Editing a nanobody against potato multicystatin

The target is a cystatin domain of multicystatin from Solanum tuberosum: KTGGIINVPNPNSPEFQDLARFAVQDYNNTQNAHLEFVENLNVKEQLVSGMMYYITLAATDAGNKKEYEAKIWVKEWEDFKKVIDFKLVGNDSAK

The starting nanobody, numbered sequentially along its chain: QVQLQESGGGLVQAGGSLRLSCAASGNTFGLRLFGWYRQAPGKEREFVAAILVDGATEYADSVKGRFTISRDNAKNTVYLQMNSLKPEDTAVYYCASGRRRYWGQGTQVTVSS

Predicted starting complex, target first:
């Protein structure tokens, strides 16, 4: 049964920071980039076939703090993680 | 600092039922997803069922229609109702949470023909 998308009240717990770092590392590897993870700003989750996580995170790009959105599919029971989407959505300094 | 303790396993004849419990204790505040897994002798641990904090569930195909996962958030306890048991359900059943960071010790389920 697919669940709805729900908010996670503690987006910076170790488990969600680990997922965010995985997504940043994946982006760095596939795009030859050098983003450095800073913090999560928001996490949403959805039970699908596994878990879908929707993470808004801050990372520095050449010293400039920016906001990104990552969509990560995790099937823990199959030892599987995949970054479905990772995109720049804003400059965190504008907040 | 989370402890998970399974209970309710035992010996049962094929076609029978068992209800497993997984009691969580310690700092359980952030535990959102609970899962049941099982491991038969000589086999890899496999997924059985999962339940998210909002009540959404997922099941392995091999147990759909026979097993039901549920949770009591007030008691920090997750249950697995196992009906129409088959000999191939024989395994040690494990409860896990925290994206498999925390595991219980396991409870033996043996289904005789």
């Amino acid at each position: 049964k697919t669940g709805g998308i729900i908010n996670v009240p503690n987006p910076n717990s170790p488990e969600f920071q680990d997922l965010a770092r995985f997504a940043v590392q994946d982006y760095n590897n596939t795009q030859n980039a050098h983003l450095e993870f800073v913090e999560n700003l928001n996490v949403k989750e959805q039970l699908v076939s596994g878990m879908m996580y929707y993470i808004t995170l801050a990372a520095t790009d050449a010293g400039n703090k920016k906001e990104y959105e990552a969509k990560i599919w995790v099937k823990e029971w199959e030892d599987f993680k995949k970054v479905i989407d990772f995109k720049l959505v804003g400059n965190d300094s504008a907040k | 600092q989370v402890q998970l303790q399974e209970s309710g396993g035992g010996l049962v004849q094929a076609g029978g039922s068992l209800r497993l419990s997984c009691a969580a204790s310690g700092n359980t505040f952030g535990l959102r997803l609970f899962g049941w897994y099982r491991q038969a002798p000589g086999k890899e641990r496999e997924f059985v069922a999962a339940i998210l904090v909002d009540g959404a569930t997922e099941y392995a195909d091999s147990v759909k229609g026979r097993f039901t996962i549920s949770r009591d958030n007030a008691k920090n306890t997750v249950y697995l109702q196992m009906n129409s048991l088959k000999p191939e359900d024989t395994a040690v059943y494990y409860c896990a949470s925290g994206r498999r960071r925390y595991w219980g010790q396991g409870t033996q389920v043996t289904v005789s023909s």

All structures and outcomes here are computed, so the rankings reflect predictions rather than measured affinities.

Step 1 makes the binder edits A50→L, E58→D and R99→V, and predicted affinity falls sharply. In the starting design, A50 and E58 of CDR2 rest against target W77, while R99 of CDR3 forms a salt bridge with target E76. Valine cannot make that bridge, and leucine may crowd the tryptophan. The variant has no reliable docking position, so the causes cannot be separated. The starting design remains the current lead.

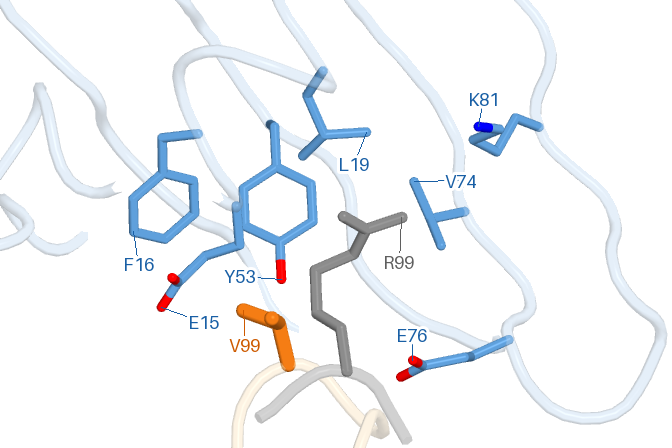
R99→V near target E15, L19 and E76, with the old side chain gray, the new one orange and target residues blue. In every panel, a dashed line is a polar contact in that particular model; the discussion ignores those that don't recur across predictions.

Step 2 tries R32→N, L52→A and V53→L, giving a much poorer predicted binder. R32 in CDR1 pairs with target E45, and L52 in CDR2 lies against target I6, L47 and M51, whereas binder V53 only grazes the surface. Losing both a charge pair and hydrophobic bulk plausibly explains why no dependable complex emerges.

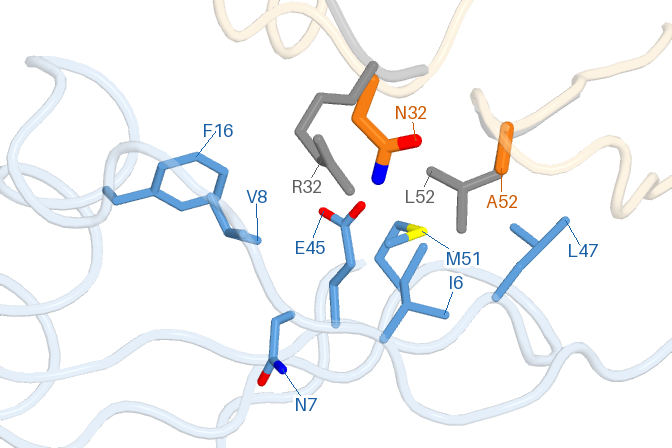
R32→N and L52→A, overlaid on the earlier pose near target I6, E45, L47 and M51.

Step 3 makes T57→G in CDR2, and the design ranks higher, becoming the current lead. The threonine's backbone hydrogen bond with target K1 disappears, and glycine only brushes target K1 and L47. Binder R99 also leaves target L19. These contacts do not explain the gain, though glycine may let the loop adopt a more comfortable shape.

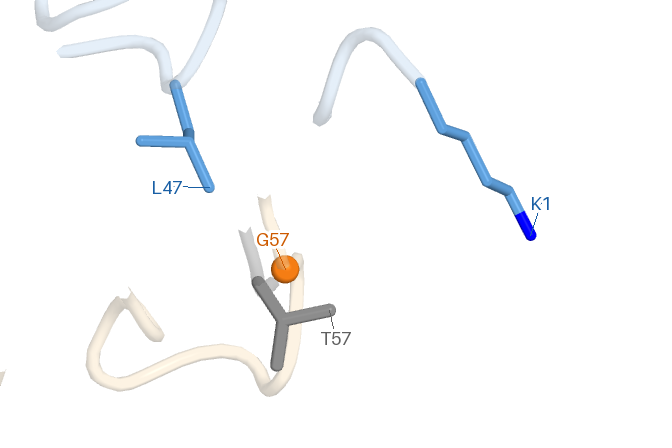
T57→G beside target K1 and L47.

Step 4 combines L33→V and R99→F, and the modelled interface improves. The binder shifts on the target. F99 gives up the salt bridge to target E76 but hydrogen-bonds to that residue through its backbone, and its ring settles among target E15, F16, L19, Y53 and V74. This largely hydrophobic patch should suit an aromatic ring. In CDR1, position 33 moves from target M51 to E76 and W77, and binder L52 also reaches the tryptophan. Neither edit is tested alone, and both pass into the current lead.

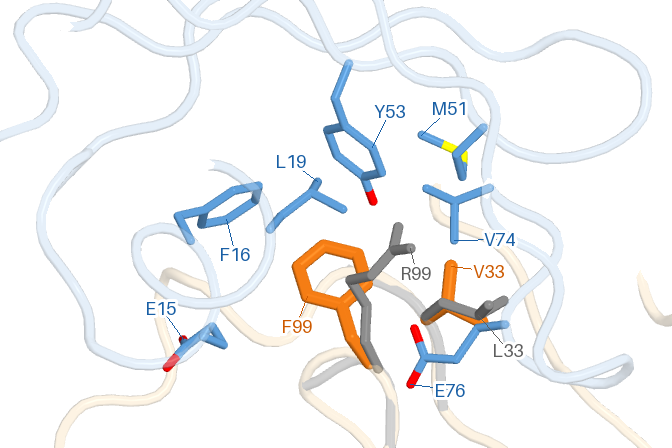
R99→F and L33→V near target F16, L19, M51, Y53 and V74, with the old binder overlaid on the new pose.

With R101→F in step 5, the modelled interaction gets far weaker. This CDR3 arginine lies along target P14 and E15 and forms a salt bridge with D18. With phenylalanine, the prediction finds no convincing binding arrangement. Unlike position 99, this position seems to need a charged partner for the acidic face of the target's helix.

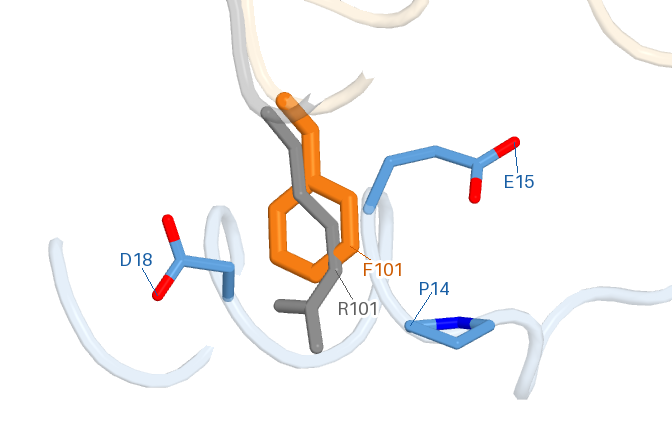
R101→F beside target P14, E15 and D18.

Step 6 makes Y102→F in CDR3, and predicted affinity falls. The ring still rests on target E15, but the hydrogen bond to it is gone. Since the edit removes only a hydroxyl group, that bond is the likely difference. The current lead keeps its tyrosine.

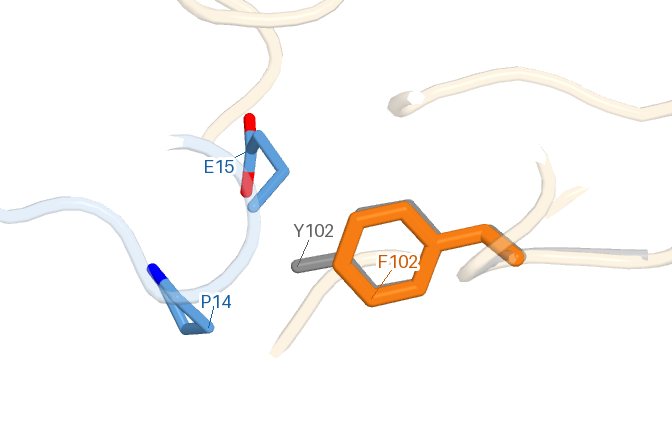
Y102→F beside target P14 and E15.

Step 7 pairs V33→N with A96→H and ranks far lower. Binder V33 sits against target E76 and W77, and A96 in CDR3 lies just at the edge of E76. A polar amide may fit poorly by the tryptophan, or histidine may be too large, but the model offers no trustworthy placement to distinguish these ideas.

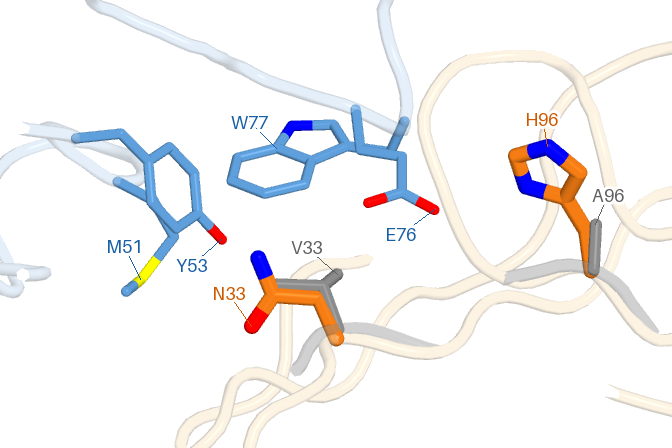
V33→N and A96→H, overlaid on the earlier pose near target E76 and W77.

In step 8, E58→R and Y102→I make the modelled interface deteriorate severely, leaving its geometry uncertain. The first edit reverses a charge beside target W77. The second removes both the ring and the hydroxyl that meet target E15. Step 6 suggests that losing the hydroxyl is already costly, so the arginine's share is unknown.

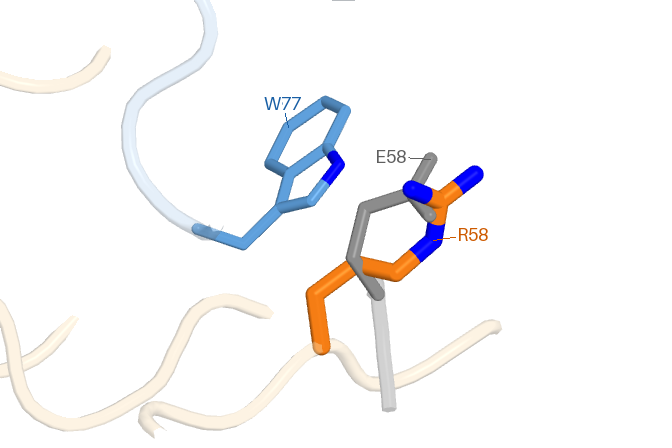
E58→R beside target W77.

Step 9 introduces V33→I, E58→I and F99→K, and the result is a far poorer predicted binder. Both isoleucines change side chains that touch target W77, while lysine puts a charge where the ring meets target F16, L19 and V74. That mismatch is a reasonable suspect, although no well-defined complex is available to check it.

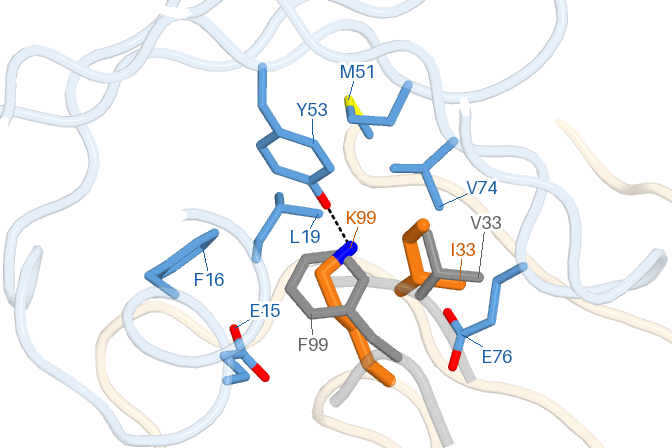
F99→K and V33→I near target F16, L19, M51, Y53 and V74.

Step 10 tests G30→S in CDR1, and predicted affinity is about unchanged. Glycine skims target E15 and F16, and serine makes no consistent contact. Nearby, binder R32 trades its salt bridge with target E45 for one with E15. Gains and losses appear to balance, and the current lead keeps glycine.

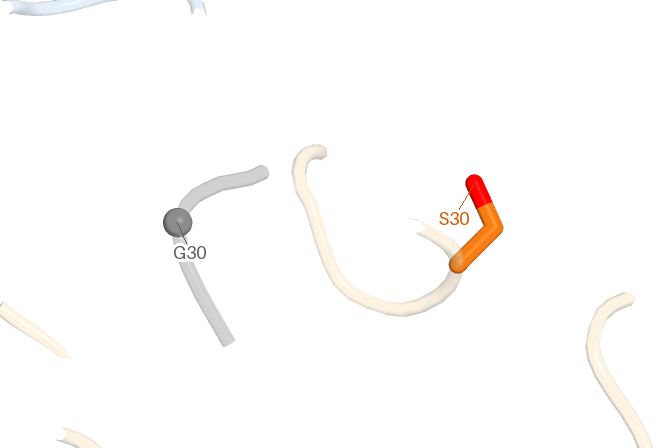
G30→S, with the old binder overlaid on the new pose and no target residue close enough to show.

Step 11 brings together F29→S, R32→Y and F99→R, and the design ranks much lower, without a credible docked structure. In the current lead, F29 of CDR1 touches target P9, R32 pairs with target E45, and F99 covers the hydrophobic patch. Arginine at 99 is compatible with the starting complex, but restoring it here removes the ring just as the charge at 32 is lost. The combination may leave too little to hold the binder in place.

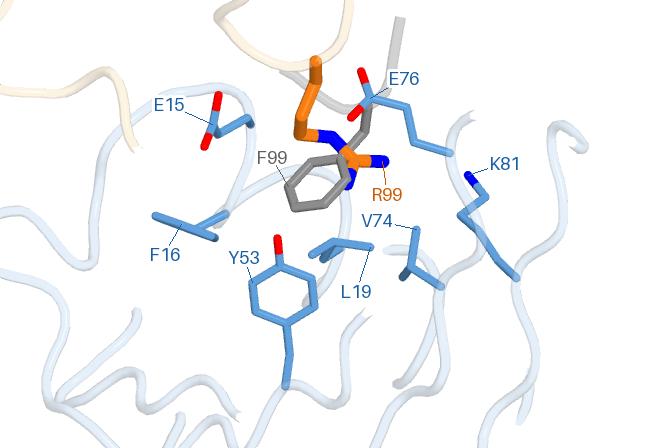
F99→R among target E15, F16, L19, Y53, V74 and E76.

Step 12 makes G30→K, and the modelled interaction weakens greatly. Although target E15 is close to the original glycine, lysine finds no lasting partner. Binder N27, R32 and V33 lose contacts with target N10, F16 and W77, respectively. The long side chain may unsettle CDR1, though the contacts only partly explain the difference from serine.

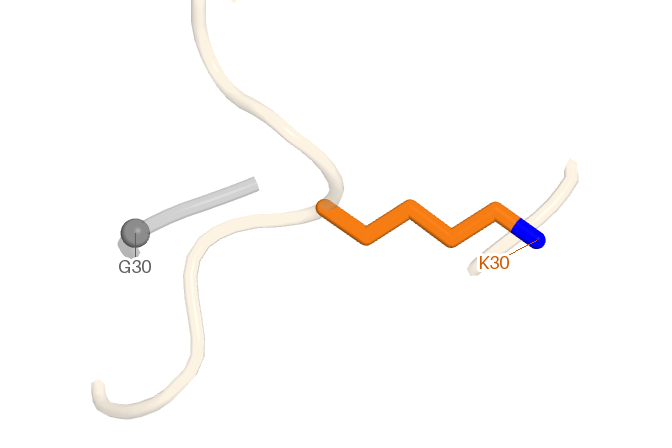
G30→K, with the old binder overlaid on the new pose and no target residue within drawing range.

Step 13 applies G30→L, D54→K and R100→E, and predicted affinity drops steeply. D54 in CDR2 has a salt bridge with target K1. R100 in CDR3 hydrogen-bonds to the backbone of target E76 and W77 and lies against D79. Glutamate there would face an acidic stretch and probably be repelled. With added bulk at 30 as well, and no secure placement, no single edit can be blamed.

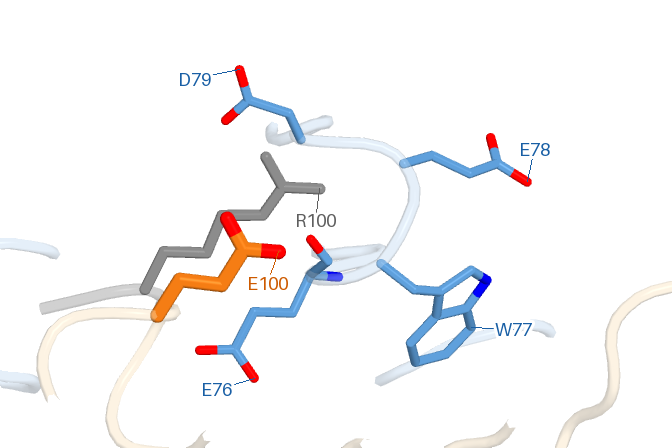
R100→E beside target E76, W77, E78 and D79.

After L52→F and D54→S in step 14, the design ranks about level with the current lead. The phenylalanine keeps the leucine's contacts with target L47 and W77 and extends to G50 and M51. Serine loses the salt bridge to target K1, and binder V33 slips off W77. These changes may offset each other, and neither edit is retained.

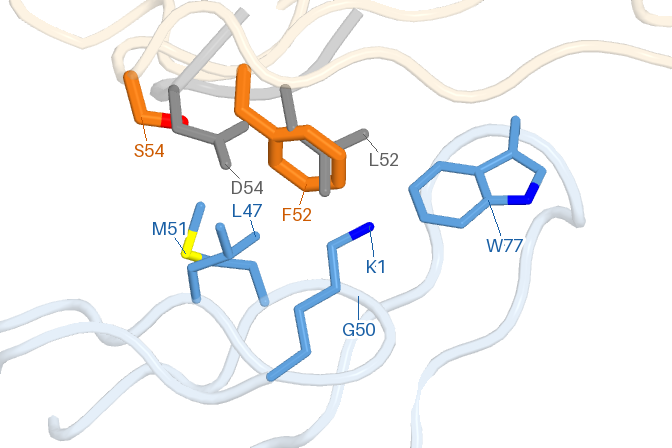
L52→F and D54→S near target K1, L47, G50, M51 and W77.

Step 15 tries G30→H, E58→W and F99→K, and the modelled interface deteriorates badly. Large rings replace a glycine near target F16 and a glutamate against target W77, while lysine again displaces the ring at 99. The binder's position is unresolved. The result fits a preference for phenylalanine at 99, but crowding at the other sites could also account for it.

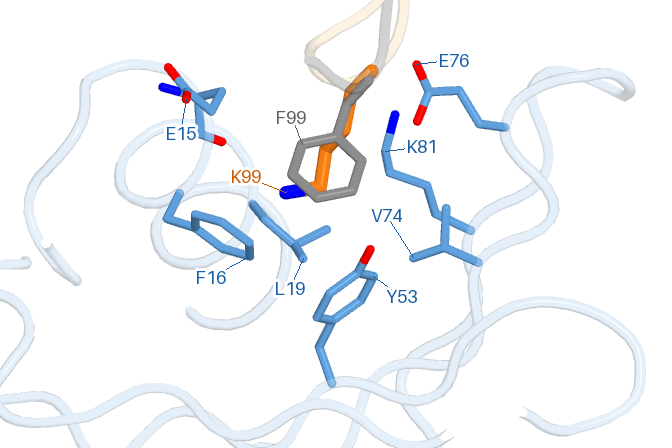
F99→K, overlaid on the earlier pose near target F16, L19, Y53 and V74.

Step 16 combines F29→S, G30→S and D54→R, yielding a better predicted binder. S29 still touches target P9. S30 now hydrogen-bonds to target S13 and E15 and rests on F16. At 54, arginine exchanges the aspartate's bridge to target K1 for one with E45, lies along I6 and hydrogen-bonds to the backbone of G4 and E45. Its length and multiple hydrogen-bond donors suit this mixed surface. G30→S alone is neutral in step 10, so its new bonds seem to depend on the accompanying edits. All three join the current lead.

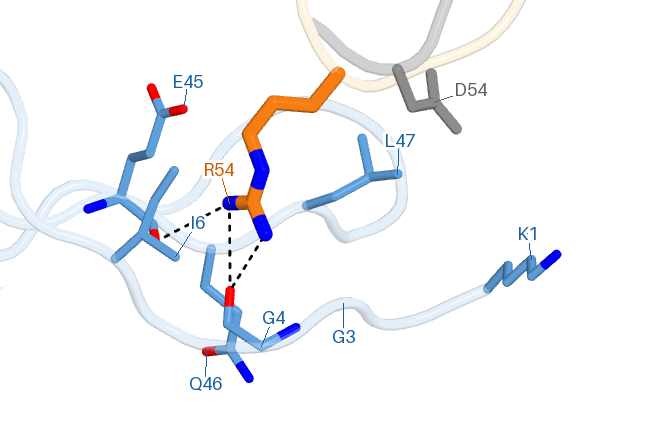
D54→R near target K1, G4, I6, E45 and L47.

Step 17 makes N27→Y, A50→F and G98→Q, and the modelled interaction becomes much weaker. Y27 in CDR1 finds no stable contact where asparagine grazed target N10. F50 still touches target W77, but binder V33 and L52 lose their hold on it. Q98 in CDR3 reaches target E15 and Y53 while giving up glycine's backbone hydrogen bond to E76. The larger side chains may disrupt the close fit around target E76 and W77, and the edits are dropped.

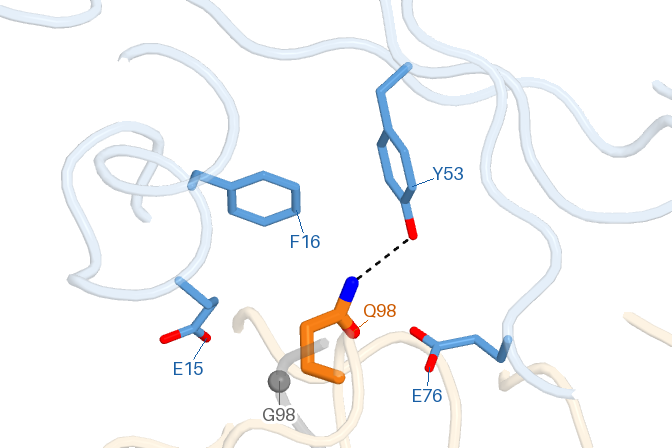
G98→Q near target E15, F16, Y53 and E76.

Step 18 makes the reversal S29→F, and the design ranks lower. Both side chains touch target P9, so the contacts do not explain the difference. This isolated edit does show that serine is favored in this setting, perhaps because it helps CDR1 position S30.

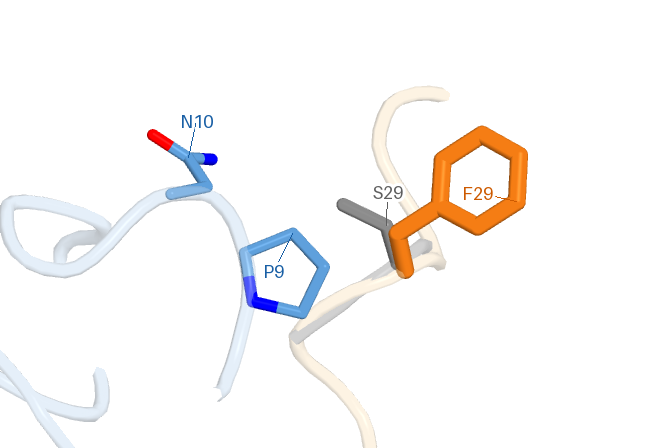
S29→F beside target P9 and N10.

The best design overall comes from step 16 and carries F29→S, G30→S, L33→V, D54→R, T57→G and R99→F. It ranks far above the start, and its interface is predicted with confidence.

Its sequence is: QVQLQESGGGLVQAGGSLRLSCAASGNTSSLRVFGWYRQAPGKEREFVAAILVRGAGEYADSVKGRFTISRDNAKNTVYLQMNSLKPEDTAVYYCASGFRRYWGQGTQVTVSS

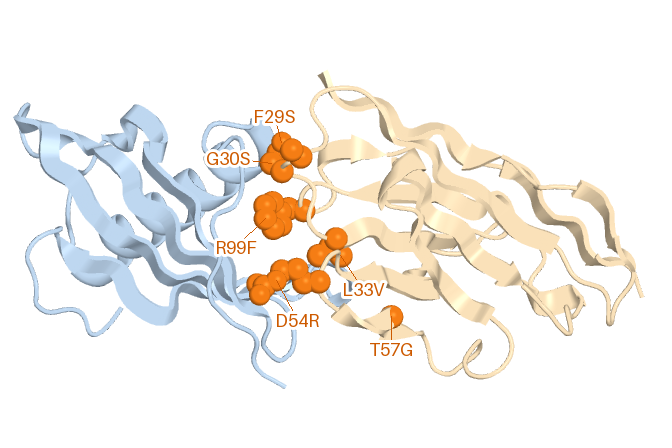
The whole final complex, with the target pale blue, the binder pale orange and side chains that differ from the start as orange spheres.

For this target, the predictions favor a binder that covers a hydrophobic patch and meets the surrounding acidic residues with polar or positive groups. CDR3 carries much of the interface. An aromatic ring at binder position 99 fits among target F16, L19, Y53 and V74, and the backbone of binder residues 98 to 100 hydrogen-bonds to target E76. Binder R100 reaches the target's backbone there, R101 pairs with target D18, and Y102 offers its hydroxyl to target E15. Single edits support the choices at 101 and 102, while the evidence at 98 to 100 comes from combinations.

Target W77 is surrounded by binder V33, A50, L52, E58 and framework F47, and the predictions favor compact side chains at 33 and 50, with some room for a larger one at 52. The best design also directs arginines at 32 and 54 toward target E45, with serines at 29 and 30 and glycine at 57. The clearest things to avoid are replacing R101 with a hydrophobic ring, removing the hydroxyl at 102, placing lysine at 30 and restoring phenylalanine at 29. More tentatively, the predictions disfavor a positive charge at 99 in the shifted pose, an acid at 100, and extra bulk at 50 or 98.